The target is bacterial mercuric reductase, the enzyme that reduces toxic Hg(II) to elemental mercury, though the sequence here may be just one domain of it. The site takes in a cysteine-bearing loop, the helix that follows it, and neighboring stretches of loop, strand and helix.

Target sequence: MIESEVLTVTGMKCGGCETNVKTKLDAIEGVVSVEASFKANEVKVEFDTEKTSLDDIIDTITGAGFTVI

The binder is an antibody Fv, which starts as: VH: QITLKESGPTLVKPTQTLTLTCTFSGFSLSDDDIFLSWIRQPPGKALEWLALIGAGEIKWNNPSLKSRLTVTKDTSKNQVVLTMTNMDPVDTATYYCARDLKDVAFDYWGQGTLVTVSS VL: DIQMTQSPSSLSTSVGDRVTITCRASQGVDDEFAWYQQKPGKAPKLLIYEASTLESGVASRFSGSGSGTDFTFTISSLQPEDVATYFCQQEFGAQDTFGQGTKLEIK

In silico complex, binder last:
């Protein structure tokens, strides 16, 4: 089942931070698409719930040094 | 009026730990769009970014120095503290704290403090 | 990390002349690029951010252009108070890096 979530993510101060988040989330098996905006403090993710979870996605973002609200 | 000011020792011996305090006013680190960075400049050389601190638990260290650097904040005092361990003469520099406004750059700087590392 | 190559390292020219300073980034940084002025014994002063946006209160004779890897800073008509060292900076990476500076003098 594919779910779509919009996460509020702070600590992305630049375009390179968007690329970092996108690259790390794209590496997760089951992630279908990622959009990140440091200006909007948003990460939009679509993922297959049979392969990954929102918790895994959040842990990856916080492990990269950003904050998920 | 936005201001930043660095304070701490101006002379440190090799192997000692440097502790610098940035006291700021006119803005808050609880604002998600604002970061405070430490930047140093050895005499006659380029600026080198050291670390930043932001809202919540956001912190980043320069990877080349990461195990030597600790940045903390005390929001009740409008202060940020940089700790740098195992100082060496090559670390002699002017140390600045600066505000990094998201989508802009380092728009406000402290006056800087020269730290000399010498026996 | 993203390395910045700034040229020239020094420049001596006359009041009223057009000044051009360039920086090249070792990899693309989009428009996340800034220019600073630094006078002896002082902290840097932000002049330009996002490659071409003039900081508030900065004289209109200063301008910037470029994107990706090649960036240019221009003073359209040099004034005596513009004697300083100028630095570029990329803001694309989480680790900011700076050019080595261009020392500008009036002959």
């Amino acid at each position: 089942m594919i779910e779509s979530e919009v996460l509020t993510v702070t600590g992305m101060k630049c375009g390179g931070c968007e690329t970092n988040v996108k690259t790390k989330l794209d590496a997760i098996e089951g992630v279908v698409s990622v959009e990140a905006s440091f200006k909007a403090n948003e990460v939009k993710v679509e993922f297959d719930t049979e392969k990954t979870s929102l918790d895994d996605i959040i842990d990856t973002i916080t492990g990269a040094g950003f904050t998920v609200i | 009026q936005i201001t930043l000011k660095e304070s701490g020792p101006t002379l440190v011996k090799p192997t000692q730990t440097l502790t610098l305090t940035c006291t700021f006013s006119g803005f808050s680190l609880s604002d998600d769009d604002i970061f405070l960075s430490w930047i140093r400049q050895p005499p006659g050389k380029a600026l080198e970014w050291l670390a930043l601190i932001g809202a919540g638990e956001i912190k980043w260290n320069n990877p080349s120095l990461k195990s030597r650097l600790t940045v903390t904040k005390d929001t009740s005092k409008n202060q940020v503290v940089l700790t740098m361990t195992n100082m060496d003469p090559v670390d002699t520099a002017t140390y600045y704290c600066a505000r990094d406004l998201k989508d802009v750059a380092f728009d406000y700087w402290g006056q800087g403090t020269l730290v000399t590392v010498s026996s | 990390d993203i390395q910045m190559t700034q040229s020239p390292s020094s420049l001596s020219t006359s009041v009223g002349d057009r000044v051009t300073i360039t920086c090249r980034a070792s990899q693309g940084v989009d428009d996340e690029f800034a220019w600073y002025q630094q006078k002896p014994g002082k902290a840097p002063k932000l002049l330009i951010y996002e490659a071409s946006t003039l900081e508030s209160g900065v004289a209109s004779r200063f301008s910037g252009s470029g994107s990706g890897t090649d960036f240019t800073f221009t003073i359209s008509s040099l004034q005596p108070e513009d004697v300083a060292t100028y630095f570029c900076q990329q803001e694309f990476g989480a680790q900011d890096t700076f050019g080595q500076g261009t020392k500008l003098e009036i002959k």

Everything below, from the structures to whether a mutation helps, hurts or leaves binding alone, is computed rather than measured. Binder residues are marked HC (heavy chain) or LC (light chain), and unmarked residues belong to the target. Numbering runs sequentially along each chain.

The first step is LC F92W, in CDR-L3. The starting design has no reliable placement on the target, so no contacts can be assigned to LC Phe92. Relative to the start, the mutation is predicted to be beneficial for binding. LC Trp92 lies against Gly15, Gly16 and Thr19, and its backbone hydrogen-bonds to that of Gly16. Glycines leave a flat, exposed patch on a helix, which a broad indole probably covers well. This variant becomes the parent, meaning the best design so far, on which the next mutation is made.

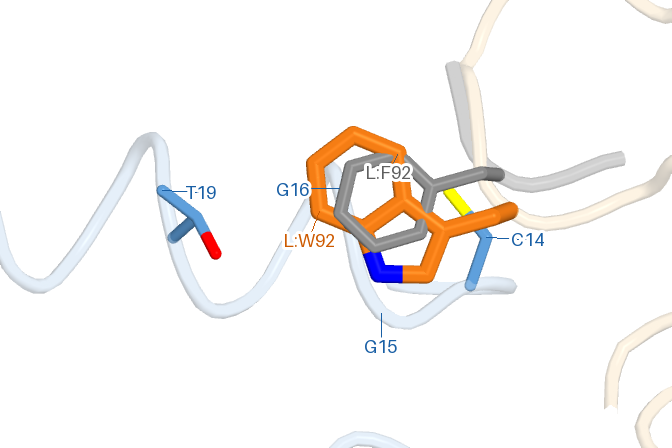
LC F92W beside Cys14, Gly15, Gly16 and Thr19, with the old side chain in gray, the new one in orange and target residues in blue. Here and below, any dashes link polar atoms that lie close in one sampled model; the text follows the consensus of the predictions, so the two can differ.

Next, LC W92L replaces that indole on Gly15, Gly16 and Thr19 with a branched aliphatic group. Following this mutation, the Fv is expected to bind far less tightly. It no longer settles into a dependable pose, which suggests that hydrophobicity alone is not enough for this patch. The parent keeps LC Trp92.

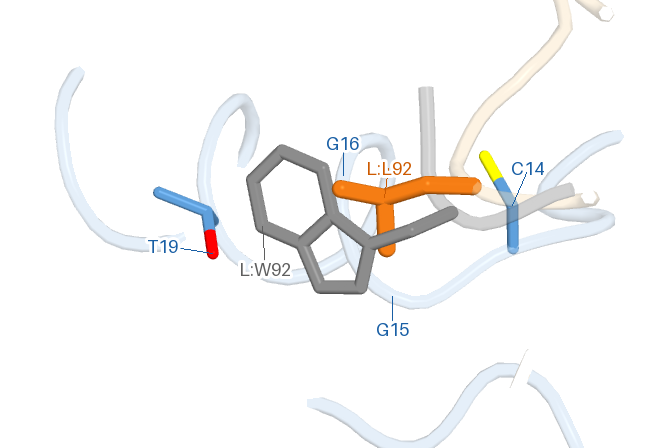
LC W92L laid onto the parent's pose, near Gly15, Gly16 and Thr19.

HC K102T changes a CDR-H3 lysine that rests against Lys13 and Phe38 and hydrogen-bonds to Asn41 and the Phe38 backbone. With threonine present, predicted binding appears greatly diminished. The variant cannot be placed with confidence. Threonine is probably too short to reach across to these partners, and the lysine stays.

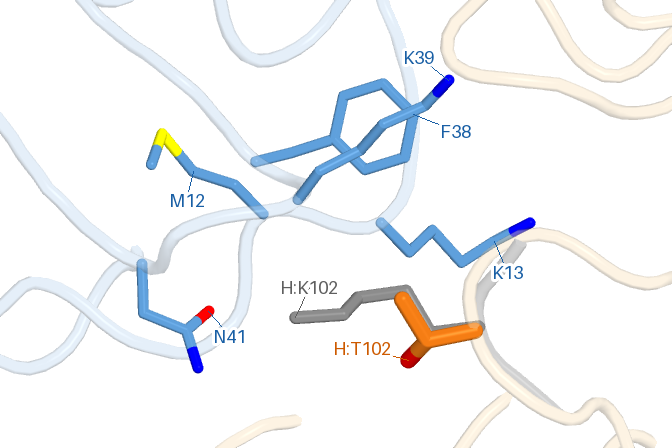
HC K102T overlaid on the parent's pose, with Lys13, Phe38, Lys39 and Asn41.

In CDR-H1, HC D33H alters an aspartate that only grazes Asn41. The mutation is computed to be neutral for binding. The histidine makes no lasting contact with the target, so there seems to have been little to lose here in this parent, which carries on unchanged.

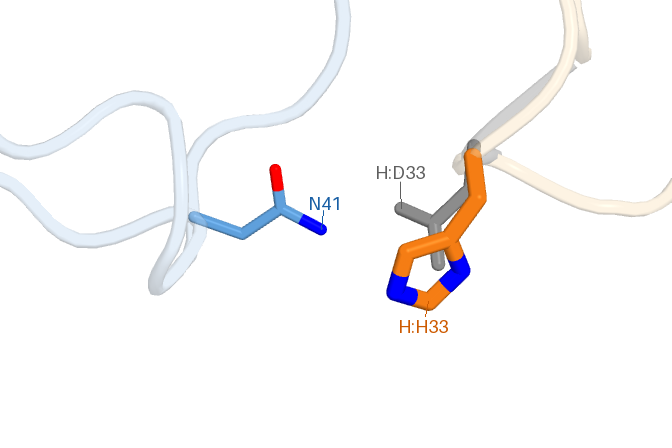
HC D33H next to Asn41.

HC D100Q puts a neutral amide in place of the CDR-H3 aspartate that forms a salt bridge with Lys13. After this change, the binder is predicted to hold the target much more weakly. No trustworthy pose emerges. Glutamine can hydrogen-bond but cannot balance the lysine's charge, so the ion pair is probably what matters. HC Asp100 is retained.

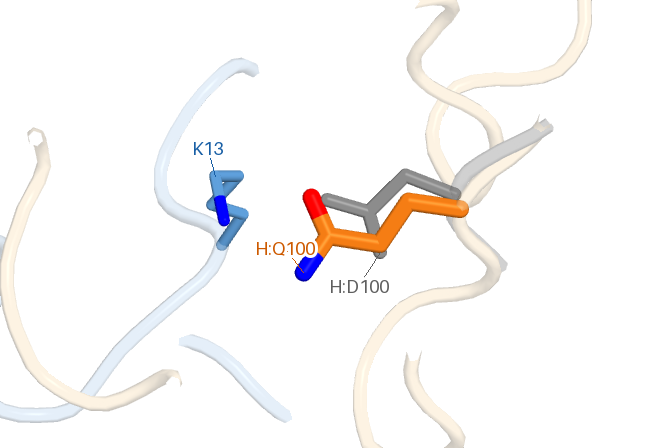
HC D100Q laid onto the parent's pose beside Lys13.

HC D32V swaps a CDR-H1 aspartate that sits against Thr10 for valine. In its presence, modelled binding appears enhanced. The valine still touches Thr10, while HC Asp33 gains a hydrogen bond to Asn41, and HC Lys102 now contacts Lys39 and hydrogen-bonds to its backbone. Valine may suit the threonine's methyl group better than a carboxylate that prefers water, letting the nearby loops seat more closely. The parent now carries HC D32V as well as LC F92W.

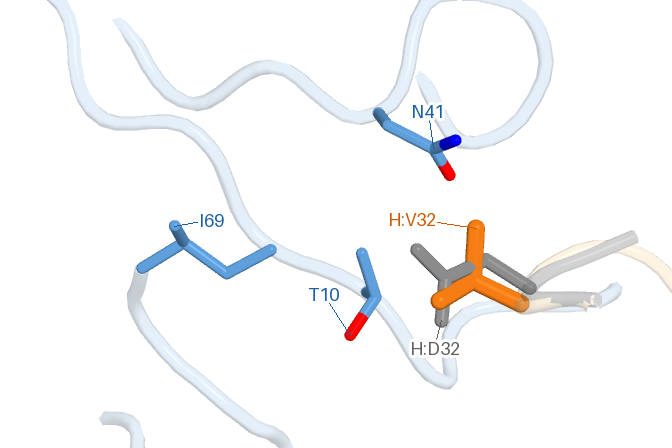
HC D32V with Thr10, Asn41 and Ile69.

Further along CDR-H1, HC F35M replaces a ring that lies over Gly11 and Lys13. Relative to the parent, this is predicted to be strongly detrimental to binding. Methionine keeps Gly11 but loses Lys13, and the hydrogen bond from HC Asp33 to Asn41 goes too. A flexible chain presumably cannot brace the target loop as the flat ring does, and the mutation is dropped.

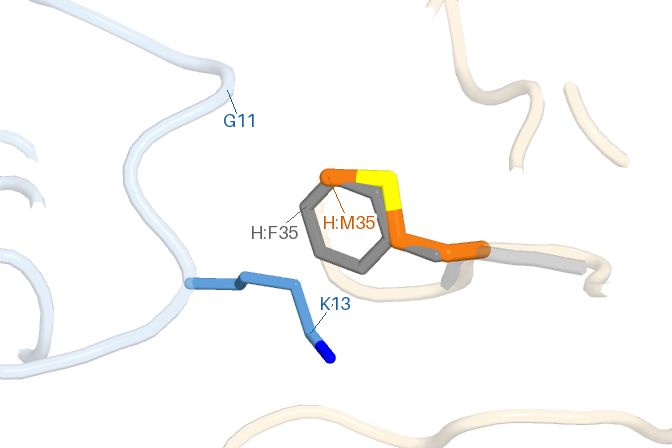
HC F35M beside Gly11 and Lys13.

HC L52V shortens a CDR-H2 leucine that also leans on Lys13. Following the mutation, the Fv is expected to bind about as tightly as the parent. Valine hardly reaches Lys13, but HC Trp60 picks up that contact while giving up Gly65 and Phe66. The rearrangement may roughly even out, and the parent stays as it is.

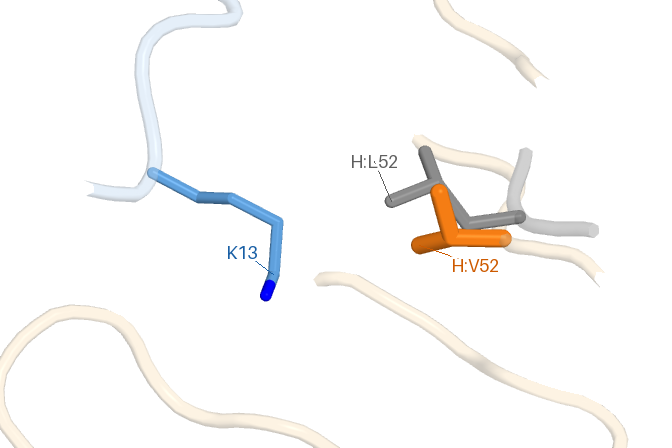
HC L52V next to Lys13.

Back in CDR-H3, HC D103Q changes an aspartate that rests against Lys39. With glutamine there, computed binding appears unaffected. The new residue still contacts Lys39. HC Lys102, however, lets go of Lys39 and touches Lys13, and the salt bridge between LC Glu50 and Lys39 disappears. The interactions around Lys39 therefore look negotiable, though the mutation is not carried forward.

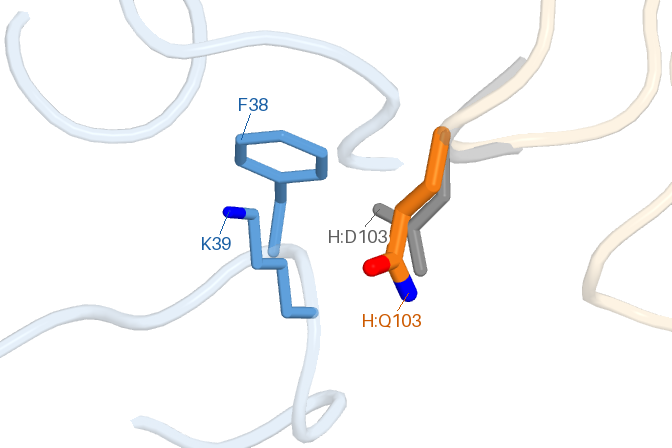
HC D103Q with Phe38 and Lys39.

HC F35W enlarges the aromatic ring that covers Gly11 and Lys13. The prediction is that this is detrimental to binding. Tryptophan keeps both partners and adds Met12, so the contacts alone do not explain the loss. The larger ring may simply fit less comfortably in a space that suits phenylalanine, which remains in the parent.

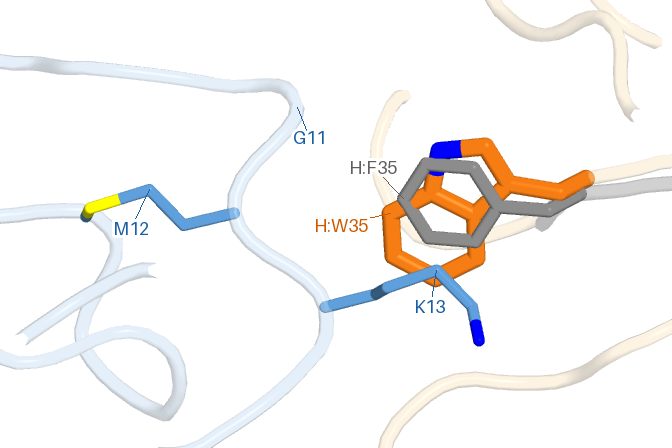
HC F35W beside Gly11, Met12 and Lys13.

LC W92T puts a small, beta-branched residue where the current parent's tryptophan covers Gly15 and Gly16 and makes its backbone hydrogen bond to Gly16. After this mutation, the binder is predicted to bind far less tightly. Threonine only brushes Gly15, and the Fv shifts on the target. HC Ile58 meets Gly65 and HC Trp60 moves onto Gly16 and Thr19, while CDR-H1 loses its contacts with Thr10, Gly11 and Asn41. The indole seems to help position the whole Fv, heavy chain included, and it is kept.

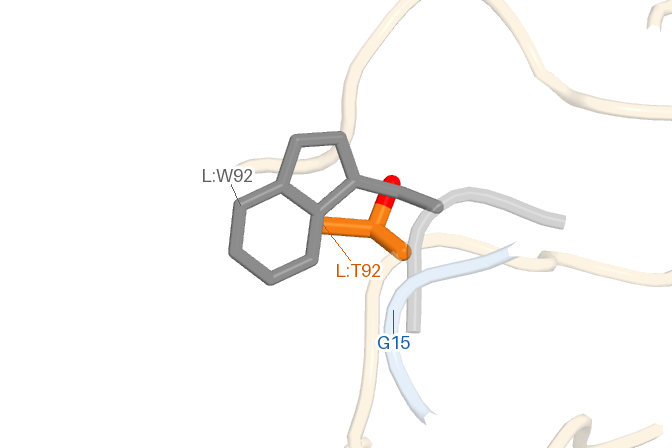
LC W92T near Gly15, with the parent laid onto the variant's pose.

HC F35L exchanges the phenyl ring on Gly11 and Lys13 for a smaller, branched hydrophobe. With leucine in place, modelled binding appears sharply diminished, and no reliable pose is found. Taken with methionine and tryptophan, this suggests that the position needs an aromatic face first and the appropriate size second. The parent is unchanged.

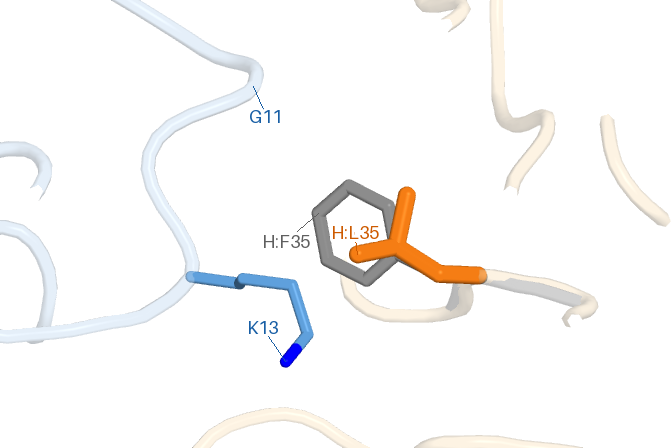
HC F35L overlaid on the parent's pose, with Gly11 and Lys13.

In CDR-L3, LC A94I replaces an alanine that makes only glancing contact with Cys14. Compared with the parent, the mutation is expected to benefit binding. Isoleucine fits against both Lys13 and Cys14, although HC Trp60 loses touch with Gly65. The extra carbons probably fill space that alanine leaves open beside the cysteine and the nonpolar stem of the lysine. This variant becomes the parent.

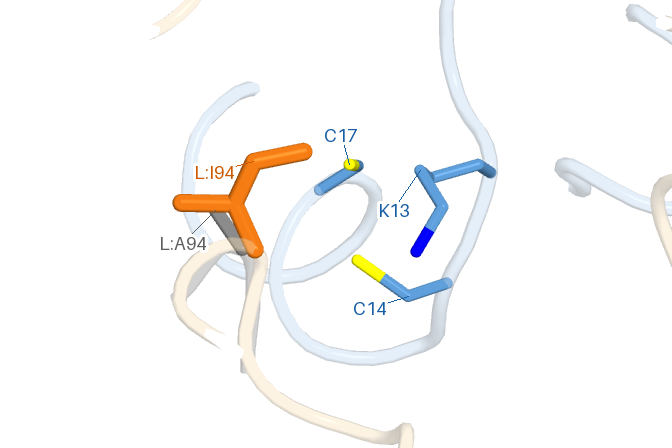
LC A94I with Lys13, Cys14 and Cys17.

HC K102L removes a lysine that by now lies along Phe38 and Lys39, hydrogen-bonding to their backbones and to Asn41. Following the swap, the Fv is predicted to bind less tightly. Leucine touches Lys13 and Phe38 but makes none of those hydrogen bonds. It apparently stands in for part of the lysine's hydrocarbon chain while offering nothing in place of the amino group, so HC Lys102 stays.

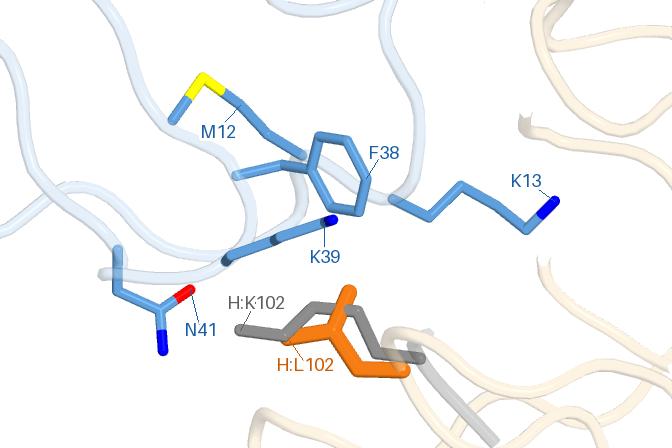
HC K102L among Lys13, Phe38, Lys39 and Asn41.

LC W92N brings a small polar amide to the position where tryptophan covers Gly15, Gly16 and Thr19 and bonds to the Gly16 backbone. In its presence, computed binding appears much diminished. Asparagine preserves the backbone hydrogen bond but not the packing, and LC Ile94 loses contact with Lys13. That points to the indole surface as the main contribution of this position, and the parent keeps it.

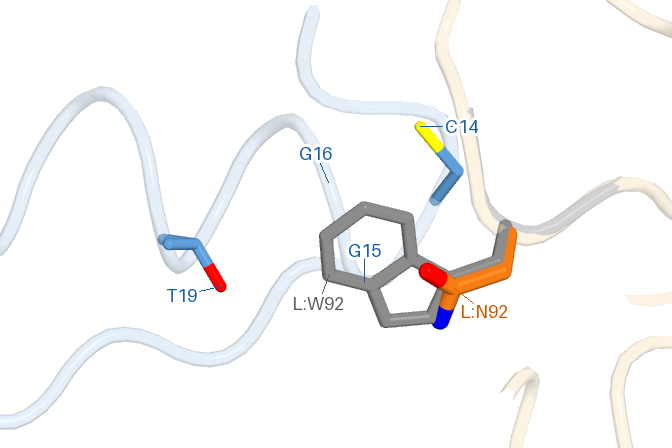
LC W92N beside Cys14, Gly15, Gly16 and Thr19.

The best design overall combines HC D32V with LC F92W/A94I. It has a confidently modelled interface and is predicted to bind far better than the start.

Final sequence: VH: QITLKESGPTLVKPTQTLTLTCTFSGFSLSDVDIFLSWIRQPPGKALEWLALIGAGEIKWNNPSLKSRLTVTKDTSKNQVVLTMTNMDPVDTATYYCARDLKDVAFDYWGQGTLVTVSS VL: DIQMTQSPSSLSTSVGDRVTITCRASQGVDDEFAWYQQKPGKAPKLLIYEASTLESGVASRFSGSGSGTDFTFTISSLQPEDVATYFCQQEWGIQDTFGQGTKLEIK

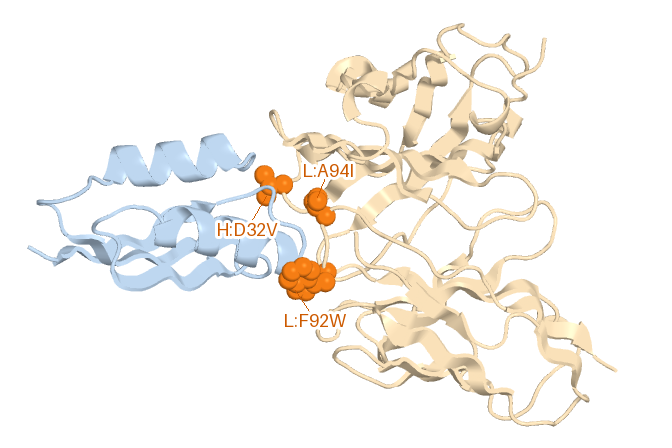
The whole final complex, with the target in pale blue, the binder in pale orange and the side chains that differ from the start as orange spheres.

For this target, the predictions favor a binder that surrounds Lys13 and covers the glycines nearby. Lys13 takes carboxylates at its charged tip, from HC Asp100 and the untested LC Asp96, and nonpolar packing from HC Phe35, HC Leu52 and LC Ile94. The glycines favor flat aromatics, with tryptophan at LC 92 over Gly15 and Gly16, and phenylalanine at HC 35 over Gly11. HC 102 does best with lysine, a long hydrogen-bond donor that reaches Asn41 and the backbone of Phe38 and Lys39. Valine is preferred to aspartate at HC 32, against Thr10, and isoleucine to alanine at LC 94.

There is some latitude at HC 33, HC 52 and HC 103, although each was tested with only one substitution. What the predictions argue against is neutralizing HC Asp100, replacing HC Lys102 with a shorter uncharged residue, shrinking LC Trp92, or trading HC Phe35 for either a nonaromatic chain or a larger ring.